Q: How does a small helical binder grip a sheet of strands where greasy side chains lie among both acidic and basic ones? That is the problem posed by this site on a YybH family protein from Gemmatimonas sp. UBA7669.

The target sequence is: MTQAIRALFAAAERGDMAALDSLYAGDSLIVMEGAGINRGWTDYRDHHLAPELKEFRNFRYRPFEIEARVSGTMAWANFRYALMADLPDRKVDAVGRGTAILERRGNRWIVRLTHTASRARRAGDPPMP

The starting minibinder, 71 residues long, is: SDYYEKDFEKQRNAFLSYFIENKDSVDIEIFLEALDLLTKADFGEDQEKDSKKFEKIMKKNYGKDWRELLR

Predicted complex (target, then binder):
């Protein structure tokens, strides 16, 4: 479980769409990032993820304090994360929490659902890992 | 803060376990809205407001004994 979450974040950080395609469920994927829900990998990729990755420079996206549990062919993961990126007019320095629901397919875990929420870093928040 | 964080982590874990054990009977959009509120009640900008909203959505959708889902 932990490695699946680390792989997901690492693929996003480097903009590796082929890796992300292999980690996410296809049409059955559900993602909540911020104010809305994207249904399906194509919708999330094209209308949320790809536009953000094109805008970000010096992008760092790292999970920590990852916890997971397995129940049959399903699993959940909870984690914290840090996000840093440069935009043309400002810097993003955020911390957040996230959740993934995964399904076993053979010897791999495929992401069926994610939720993330973040806010600007405050004094006392953990540093970027 | 260590005690507070442990309580929220336990609650999120229990809620997620409930979801994966009952996924065929749980409305996924309601689950996500509740999860978002629970998460923001822990670390968000207006924790008291989001905690109150979380309690309302949980009572409305899971009944008066909704706290059992978080143990």
């Amino acid at each position: 479980m932990t490695q699946a979450i680390r792989a997901l974040f690492a693929a996003a950080e480097r903009g590796d769409m082929a890796a992300l395609d292999s980690l996410y469920a296809g049409d059955s994927l559900i993602v909540m990032e911020g104010a809305g829900i994207n249904r399906g990998w194509t919708d999330y990729r094209d209308h949320h993820l790809a536009p953000e990755l094109k805008e970000f420079r010096n992008f760092r996206y790292r999970p920590f304090e990852i916890e997971a549990r397995v129940s049959g062919t399903m699993a959940w993961a909870n984690f914290r994360y840090a996000l840093m990126a440069d935009l043309p007019d400002r810097k993003v320095d955020a911390v957040g929490r996230g959740t993934a629901i995964l399904e076993r397919r053979g010897n791999r875990w495929i992401v069926r659902l994610t939720h993330t929420a973040s806010r600007a870093r405050r004094a006392g928040d953990p540093p970027m890992p | 803060s260590d005690y507070y964080e442990k309580d929220f982590e336990k609650q999120r874990n229990a809620f997620l376990s409930y979801f994966i054990e009952n996924k065929d009977s749980v409305d996924i959009e309601i689950f996500l809205e509740a999860l978002d509120l629970l998460t923001k009640a822990d670390f968000g900008e207006d924790q008291e407001k989001d905690s109150k909203k979380f309690e309302k959505i949980m009572k409305k959708n899971y009944g008066k004994d909704w706290r059992e889902l978080l143990r």

A: It has to cover nonpolar surface while leaving polar groups a partner or access to water. This binder uses its first two helices and nearby loops. All structures here, and every rise or fall in binding, come from computation and have no experimental confirmation. Each trial is compared with the reference, the best design so far, and changes are always to the binder.

Q: The first trial pairs R12W in helix 1 with I28M in helix 2. R12 lies against the target's like-charged R97, and I28 touches target I30 and L113. What happens?

A: Computed binding goes down sharply. W12 meets target N78 and R97 and hydrogen bonds to T99, while M28 keeps I30 but loses L113. Looser packing along helix 2 may outweigh the relief of charge repulsion, though neither change is tested alone.

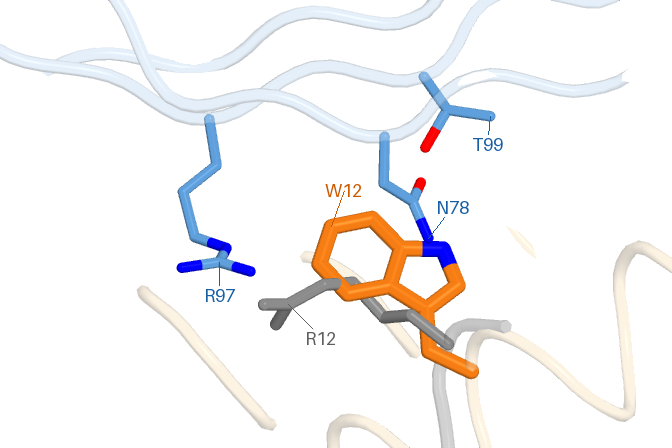
R12W, with the old side chain in gray, the new one in orange, and target N78, R97 and T99 in blue. These views use one predicted model apiece and draw its polar contacts as dashes; the text follows the consensus of the predictions, so the two can differ.

Q: What about N13I with D36S? N13, in helix 1, hydrogen bonds to target E67 and N78 and touches W76. D36, in helix 2, rests against target M32 and H115, hydrogen bonding to the histidine.

A: The pair is expected to hurt badly. The binder cannot be placed reliably, so its new contacts are unknown. Disrupting hydrogen bonds on both helices is a plausible cause.

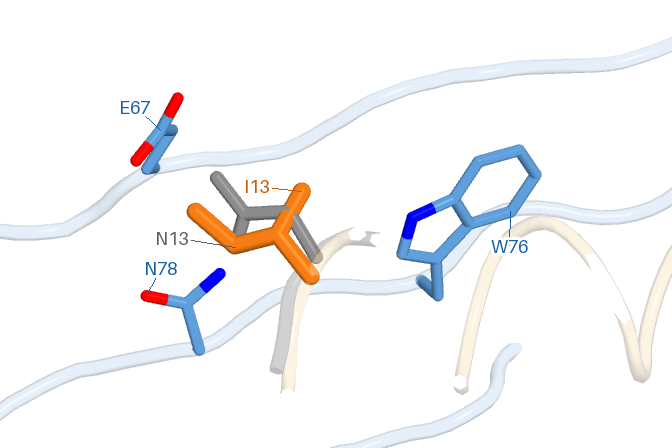
N13I with target E67, W76 and N78.

Q: Next, R12Y comes with F43D. R12 adjoins target R97. F43, in the loop after helix 2, covers target G96, R97, A117, S118 and R119, with a backbone hydrogen bond to R119.

A: Computed binding stays about level. Y12 touches target N78 and R97 and hydrogen bonds to T99 and the G98 backbone. D43 forms salt bridges with target R119 and R122. These gains may offset the lost ring, but the starting design remains the reference.

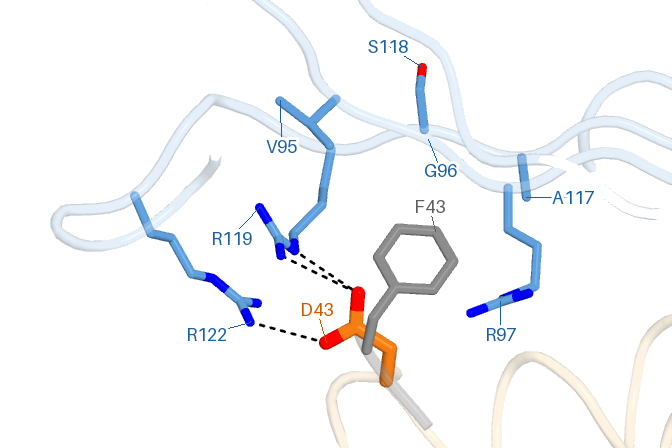
F43D with target R97, A117, R119 and R122.

Q: And F43N alone, putting a small amide where the ring spans the target from G96 and R97 across to R119?

A: The modelled interaction gets weaker. N43 touches and hydrogen bonds to target R97 but leaves the rest of the patch. That bond probably cannot repay the lost coverage.

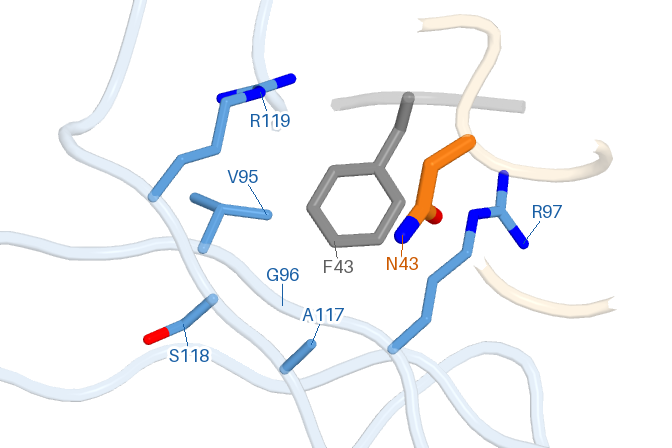
F43N with target G96, R97, A117 and R119.

Q: Suppose F43Q replaces that ring, alongside K23E. K23, in the loop between the helices, leans on target M74.

A: This is predicted to diminish binding. E23 pairs with target R112, while Q43 touches R97 and hydrogen bonds to the target backbone at R97 and A117. Polar contacts again seem a poor trade for the packing, though either change could be responsible.

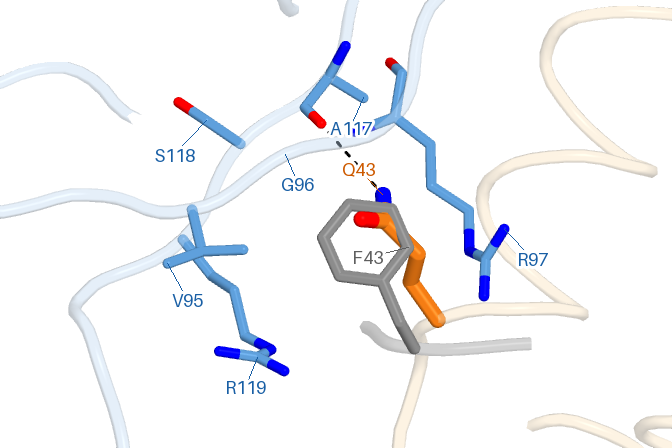
F43Q with target R97, A117, S118 and R119.

Q: E9, in helix 1, forms a salt bridge with target R97 but sits near the target's acidic E65 and E67. How does E9F fare?

A: It is expected to reduce affinity. F9 lies against target R97, and helix 2 loses contacts with target I37, R39 and L113. The salt bridge may be worth more than the nearby repulsion costs.

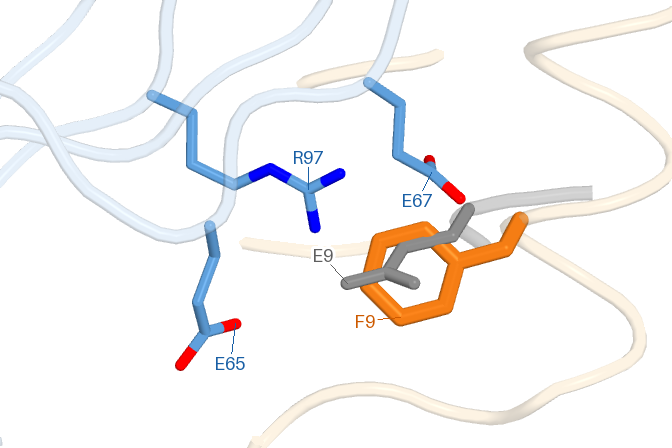
E9F with target E65, E67 and R97.

Q: What do S17D and D42S do together? S17, in helix 1, hydrogen bonds to target W76, and D42, at the end of helix 2, has a salt bridge to target R97.

A: They are predicted to boost binding, and both carry forward in a new reference. D17 keeps the W76 bond and reaches target R69 to form a salt bridge, while S42 has no lasting partner. The new charge pair is the likely benefit, but the trial does not separate the changes.

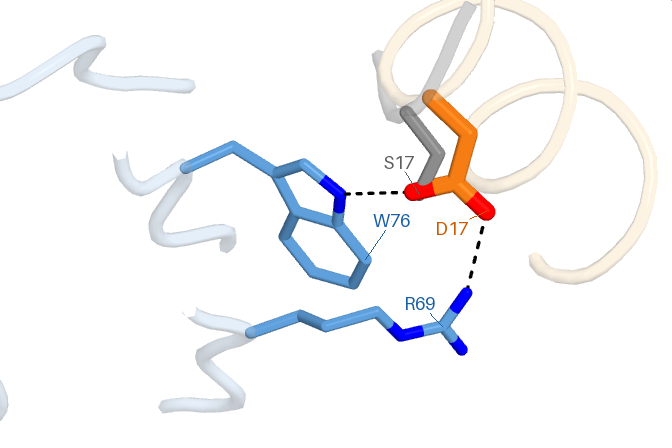
S17D with target R69 and W76.

Q: On that reference, take L16K and K23R. L16, in helix 1, contacts target W76 and T99, and K23 contacts target M74.

A: Predicted affinity hardly moves, so neither is kept. Both residues retain their partners, and K16 adds hydrogen bonds to target N78 and T99. Lysine's carbon chain probably stands in for leucine while its amine finds polar company.

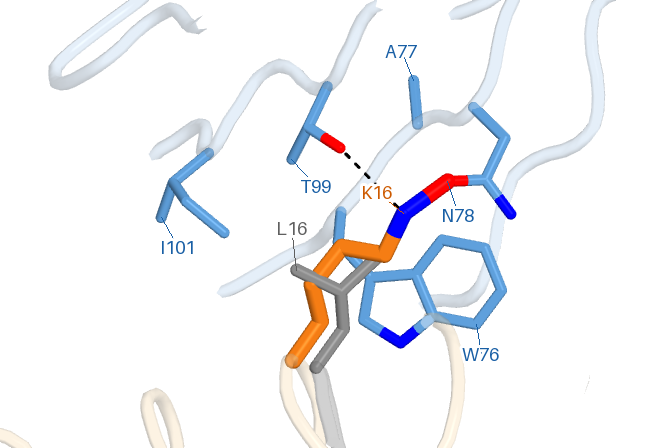
L16K with target W76, N78 and T99.

Q: How about D36W, where the aspartate touches target M32 and hydrogen bonds to H115?

A: The modelled interaction gets much weaker. W36 touches target M32, A35 and H115 and hydrogen bonds to the G34 backbone, but the bond to H115 is gone. Added bulk apparently cannot replace that specific pairing.

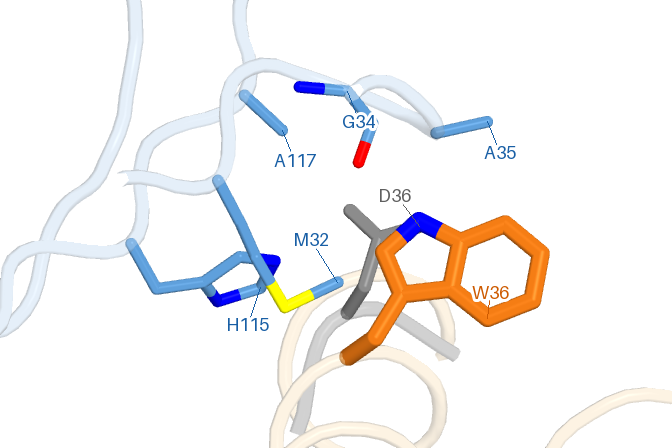
D36W with target M32, G34, A35 and H115.

Q: One turn away on helix 2, L32 sits among target I30, M32, L113 and H115. What follows from L32D?

A: A large drop in computed binding. Of those partners, D32 keeps only target M32. A carboxylate is costly to strip of water, and it probably fills this mostly nonpolar spot poorly.

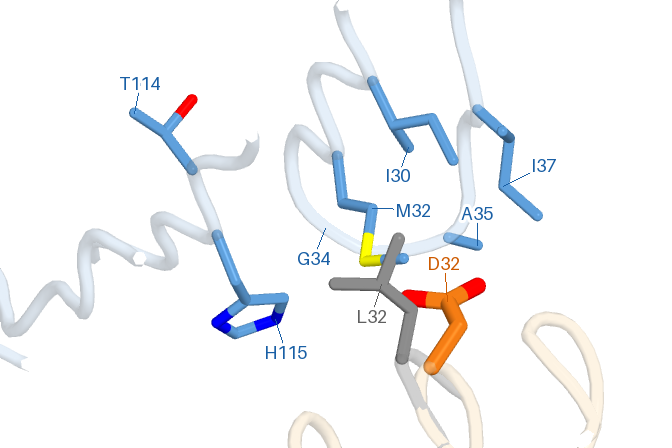
L32D with target I30, M32, I37 and H115.

Q: And D36Y, in place of the aspartate that meets target M32 and H115?

A: It is expected to reduce affinity greatly. The binder settles in a different position, where Y36 makes no consistent contact with the target. This also suggests that the short acid and its bond to H115 help seat the helix.

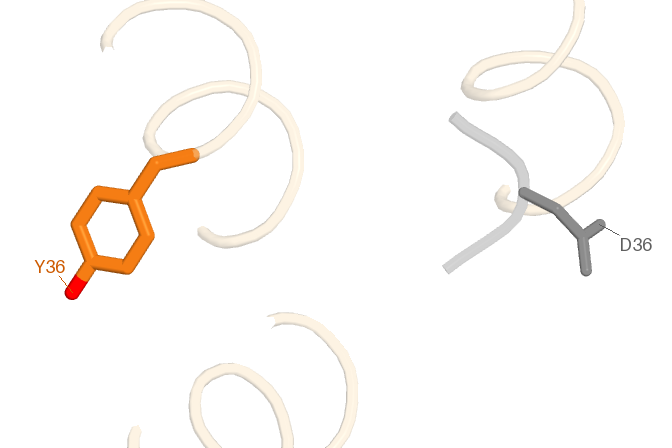
D36Y, with the old binder laid onto the new pose and no target residue near enough to draw.

Q: Another trial combines R12K with D36G. In this reference, R12 forms a salt bridge with target E67, touches N78 and lies near R97. D36 still meets target M32 and H115.

A: Computed binding goes down steeply. K12 hydrogen bonds to target T99, and G36 only grazes H115. Glycine removes the side-chain hydrogen bond and tends to loosen helices, though losing the E67 pairing may contribute too.

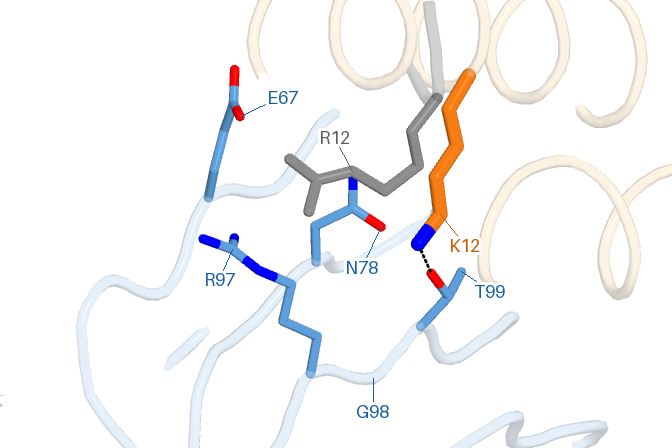
R12K with target E67, N78, R97 and T99.

Q: E45, in the loop after helix 2, just brushes target R119, A120 and R122. What does E45M do?

A: It is predicted to diminish binding severely, and no dependable bound arrangement emerges. Such faint contacts do not explain the result. Longer-range attraction between the glutamate and those arginines is one possibility.

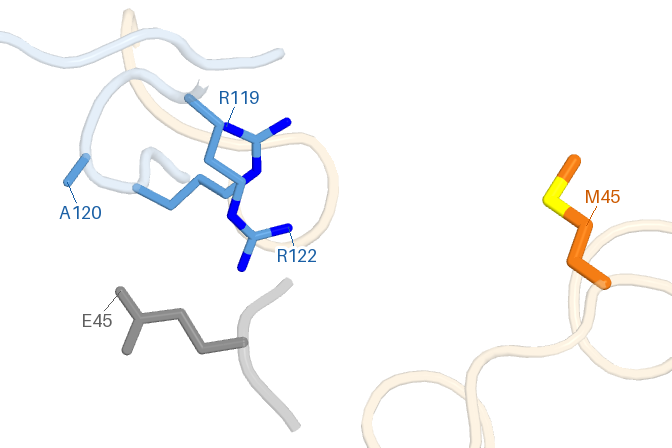
E45M laid onto the earlier design's pose, with target R119, A120 and R122.

Q: I20, in helix 1, nestles against target S71, M74, A75, W76 and I101. What about I20L?

A: The modelled interaction gets stronger, and this becomes the reference. L20 keeps those partners except S71, and binder K40 now touches target A117. Leucine may fit better, and it generally favors helices more than isoleucine does, but the contacts give no clear reason.

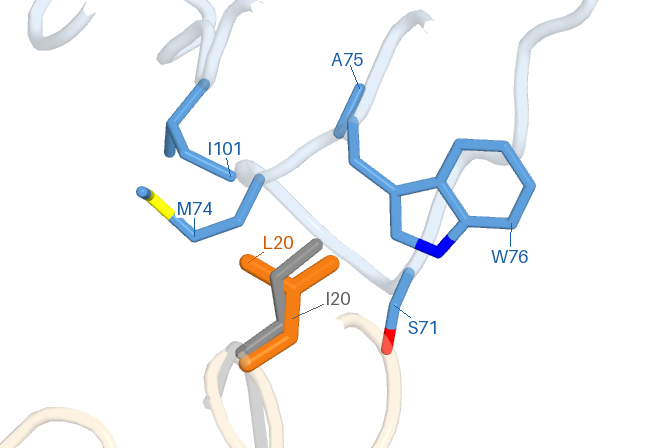
I20L with target S71, M74, A75, W76 and I101.

Q: With L20 in place, consider N13K and F43M. N13 hydrogen bonds to target E67 and N78 beside W76, and F43 covers the target patch around R97 and A117.

A: Together they are expected to hurt. K13 forms a salt bridge with target E67 and still touches W76, but loses the N78 bond, and binder R12 loses its own bridge to E67. M43 keeps most of the ring's contacts, so the disturbed polar network seems the likelier cause.

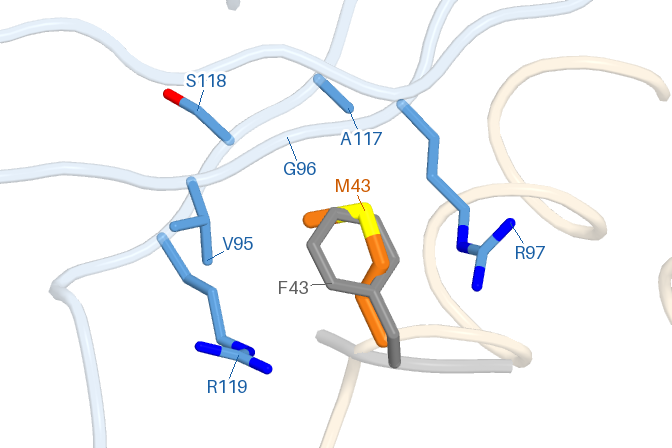
F43M with target G96, R97, A117 and S118.

Q: What if F43M replaces the ring on that patch with no other change?

A: Computed binding is essentially unchanged, and the reference stays. M43 touches target A117, S118 and R119 and keeps the backbone bond to R119. A flexible nonpolar chain seems adequate here, which points to N13K as the liability in the previous trial.

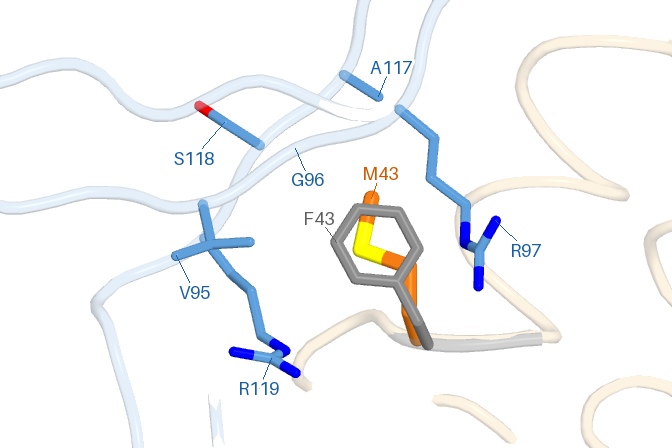
F43M with target A117, S118 and R119.

Q: Now F19R with I28F. F19, in helix 1, rests on target I101, and I28 rests on target I30.

A: Predicted affinity falls a long way. R19 finds no stable partner, F28 merely skims target R112, and binder L20 and E29 lose contacts as well. A charge at one nonpolar position and extra bulk at the other may unseat the helices, but their shares are unknown.

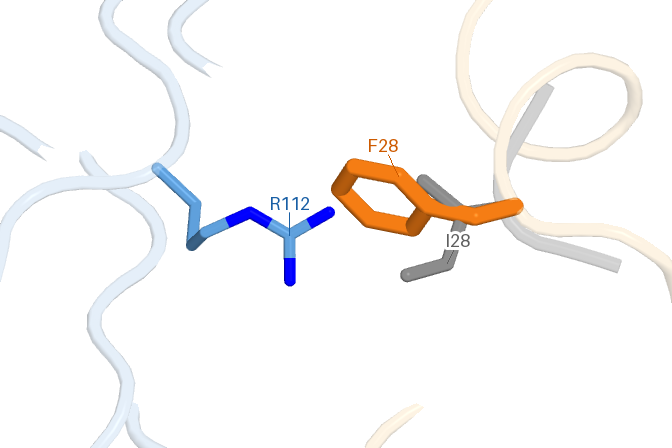
I28F, with the old binder laid onto the new pose and target R112 drawn.

Q: And K23M with F43M, where the lysine touches target M74 and the ring covers the target's R97 and A117 patch?

A: The modelled interaction weakens. M23 still touches target M74, and M43 holds most of its patch, with backbone hydrogen bonds to target R119 and R122. Since F43M alone is neutral, K23M or the combination is implicated. The local contacts do not show why, although binder R12 loses its salt bridge to target E67.

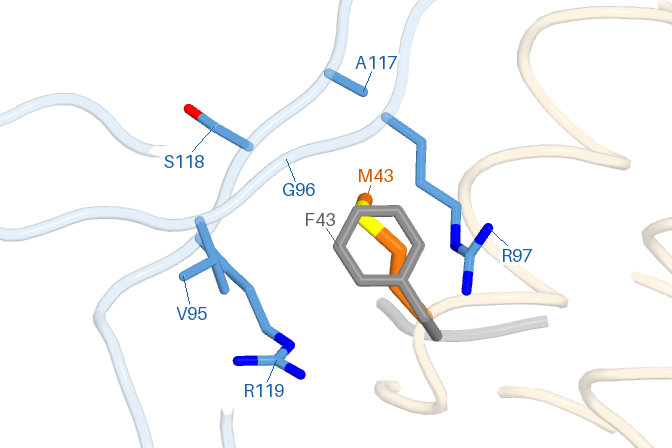
F43M with target G96, R97, S118 and R119.

Q: Which design comes out best overall?

A: The one carrying S17D, I20L and D42S, which together are expected to enhance affinity over the start. Its interface is predicted with confidence, and its sequence is: SDYYEKDFEKQRNAFLDYFLENKDSVDIEIFLEALDLLTKASFGEDQEKDSKKFEKIMKKNYGKDWRELLR

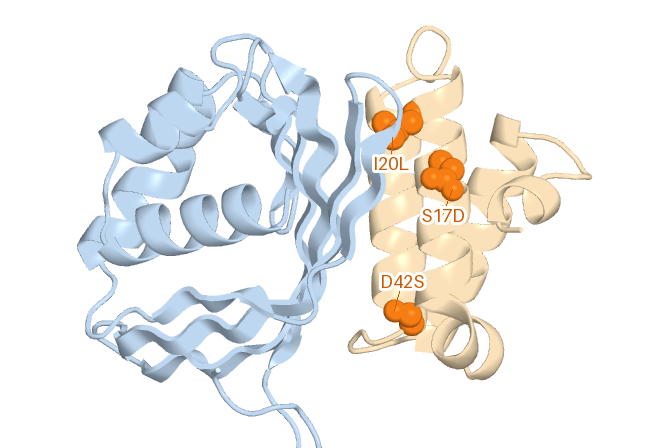
The whole final complex, with the target in pale blue, the binder in pale orange, and the side chains changed by S17D, I20L and D42S as orange spheres.

Q: So what does this target want from a binder?

A: The predictions favor a nonpolar center with well-matched polar groups around it. On helix 1, that means leucine at 20 against target M74, W76 and I101, asparagine at 13 for target E67 and N78, and aspartate at 17 facing target R69, a gain seen only alongside serine at 42. On helix 2, they favor leucine at 32 near target M32 and L113, and aspartate at 36 bonded to target H115. In the following loop, phenylalanine or methionine suits 43, and glutamate is preferred at 45. Binder E9 is worth keeping, as probably are F19, K23 and I28, though those three are changed only in pairs.

The predictions argue against a carboxylate at 32, a neutral amide at 43, and replacing the aspartate at 36, where every variant, small or bulky, shows a large computed loss. They also caution against trading established packing or a well-placed polar pair simply to gain a new hydrogen bond.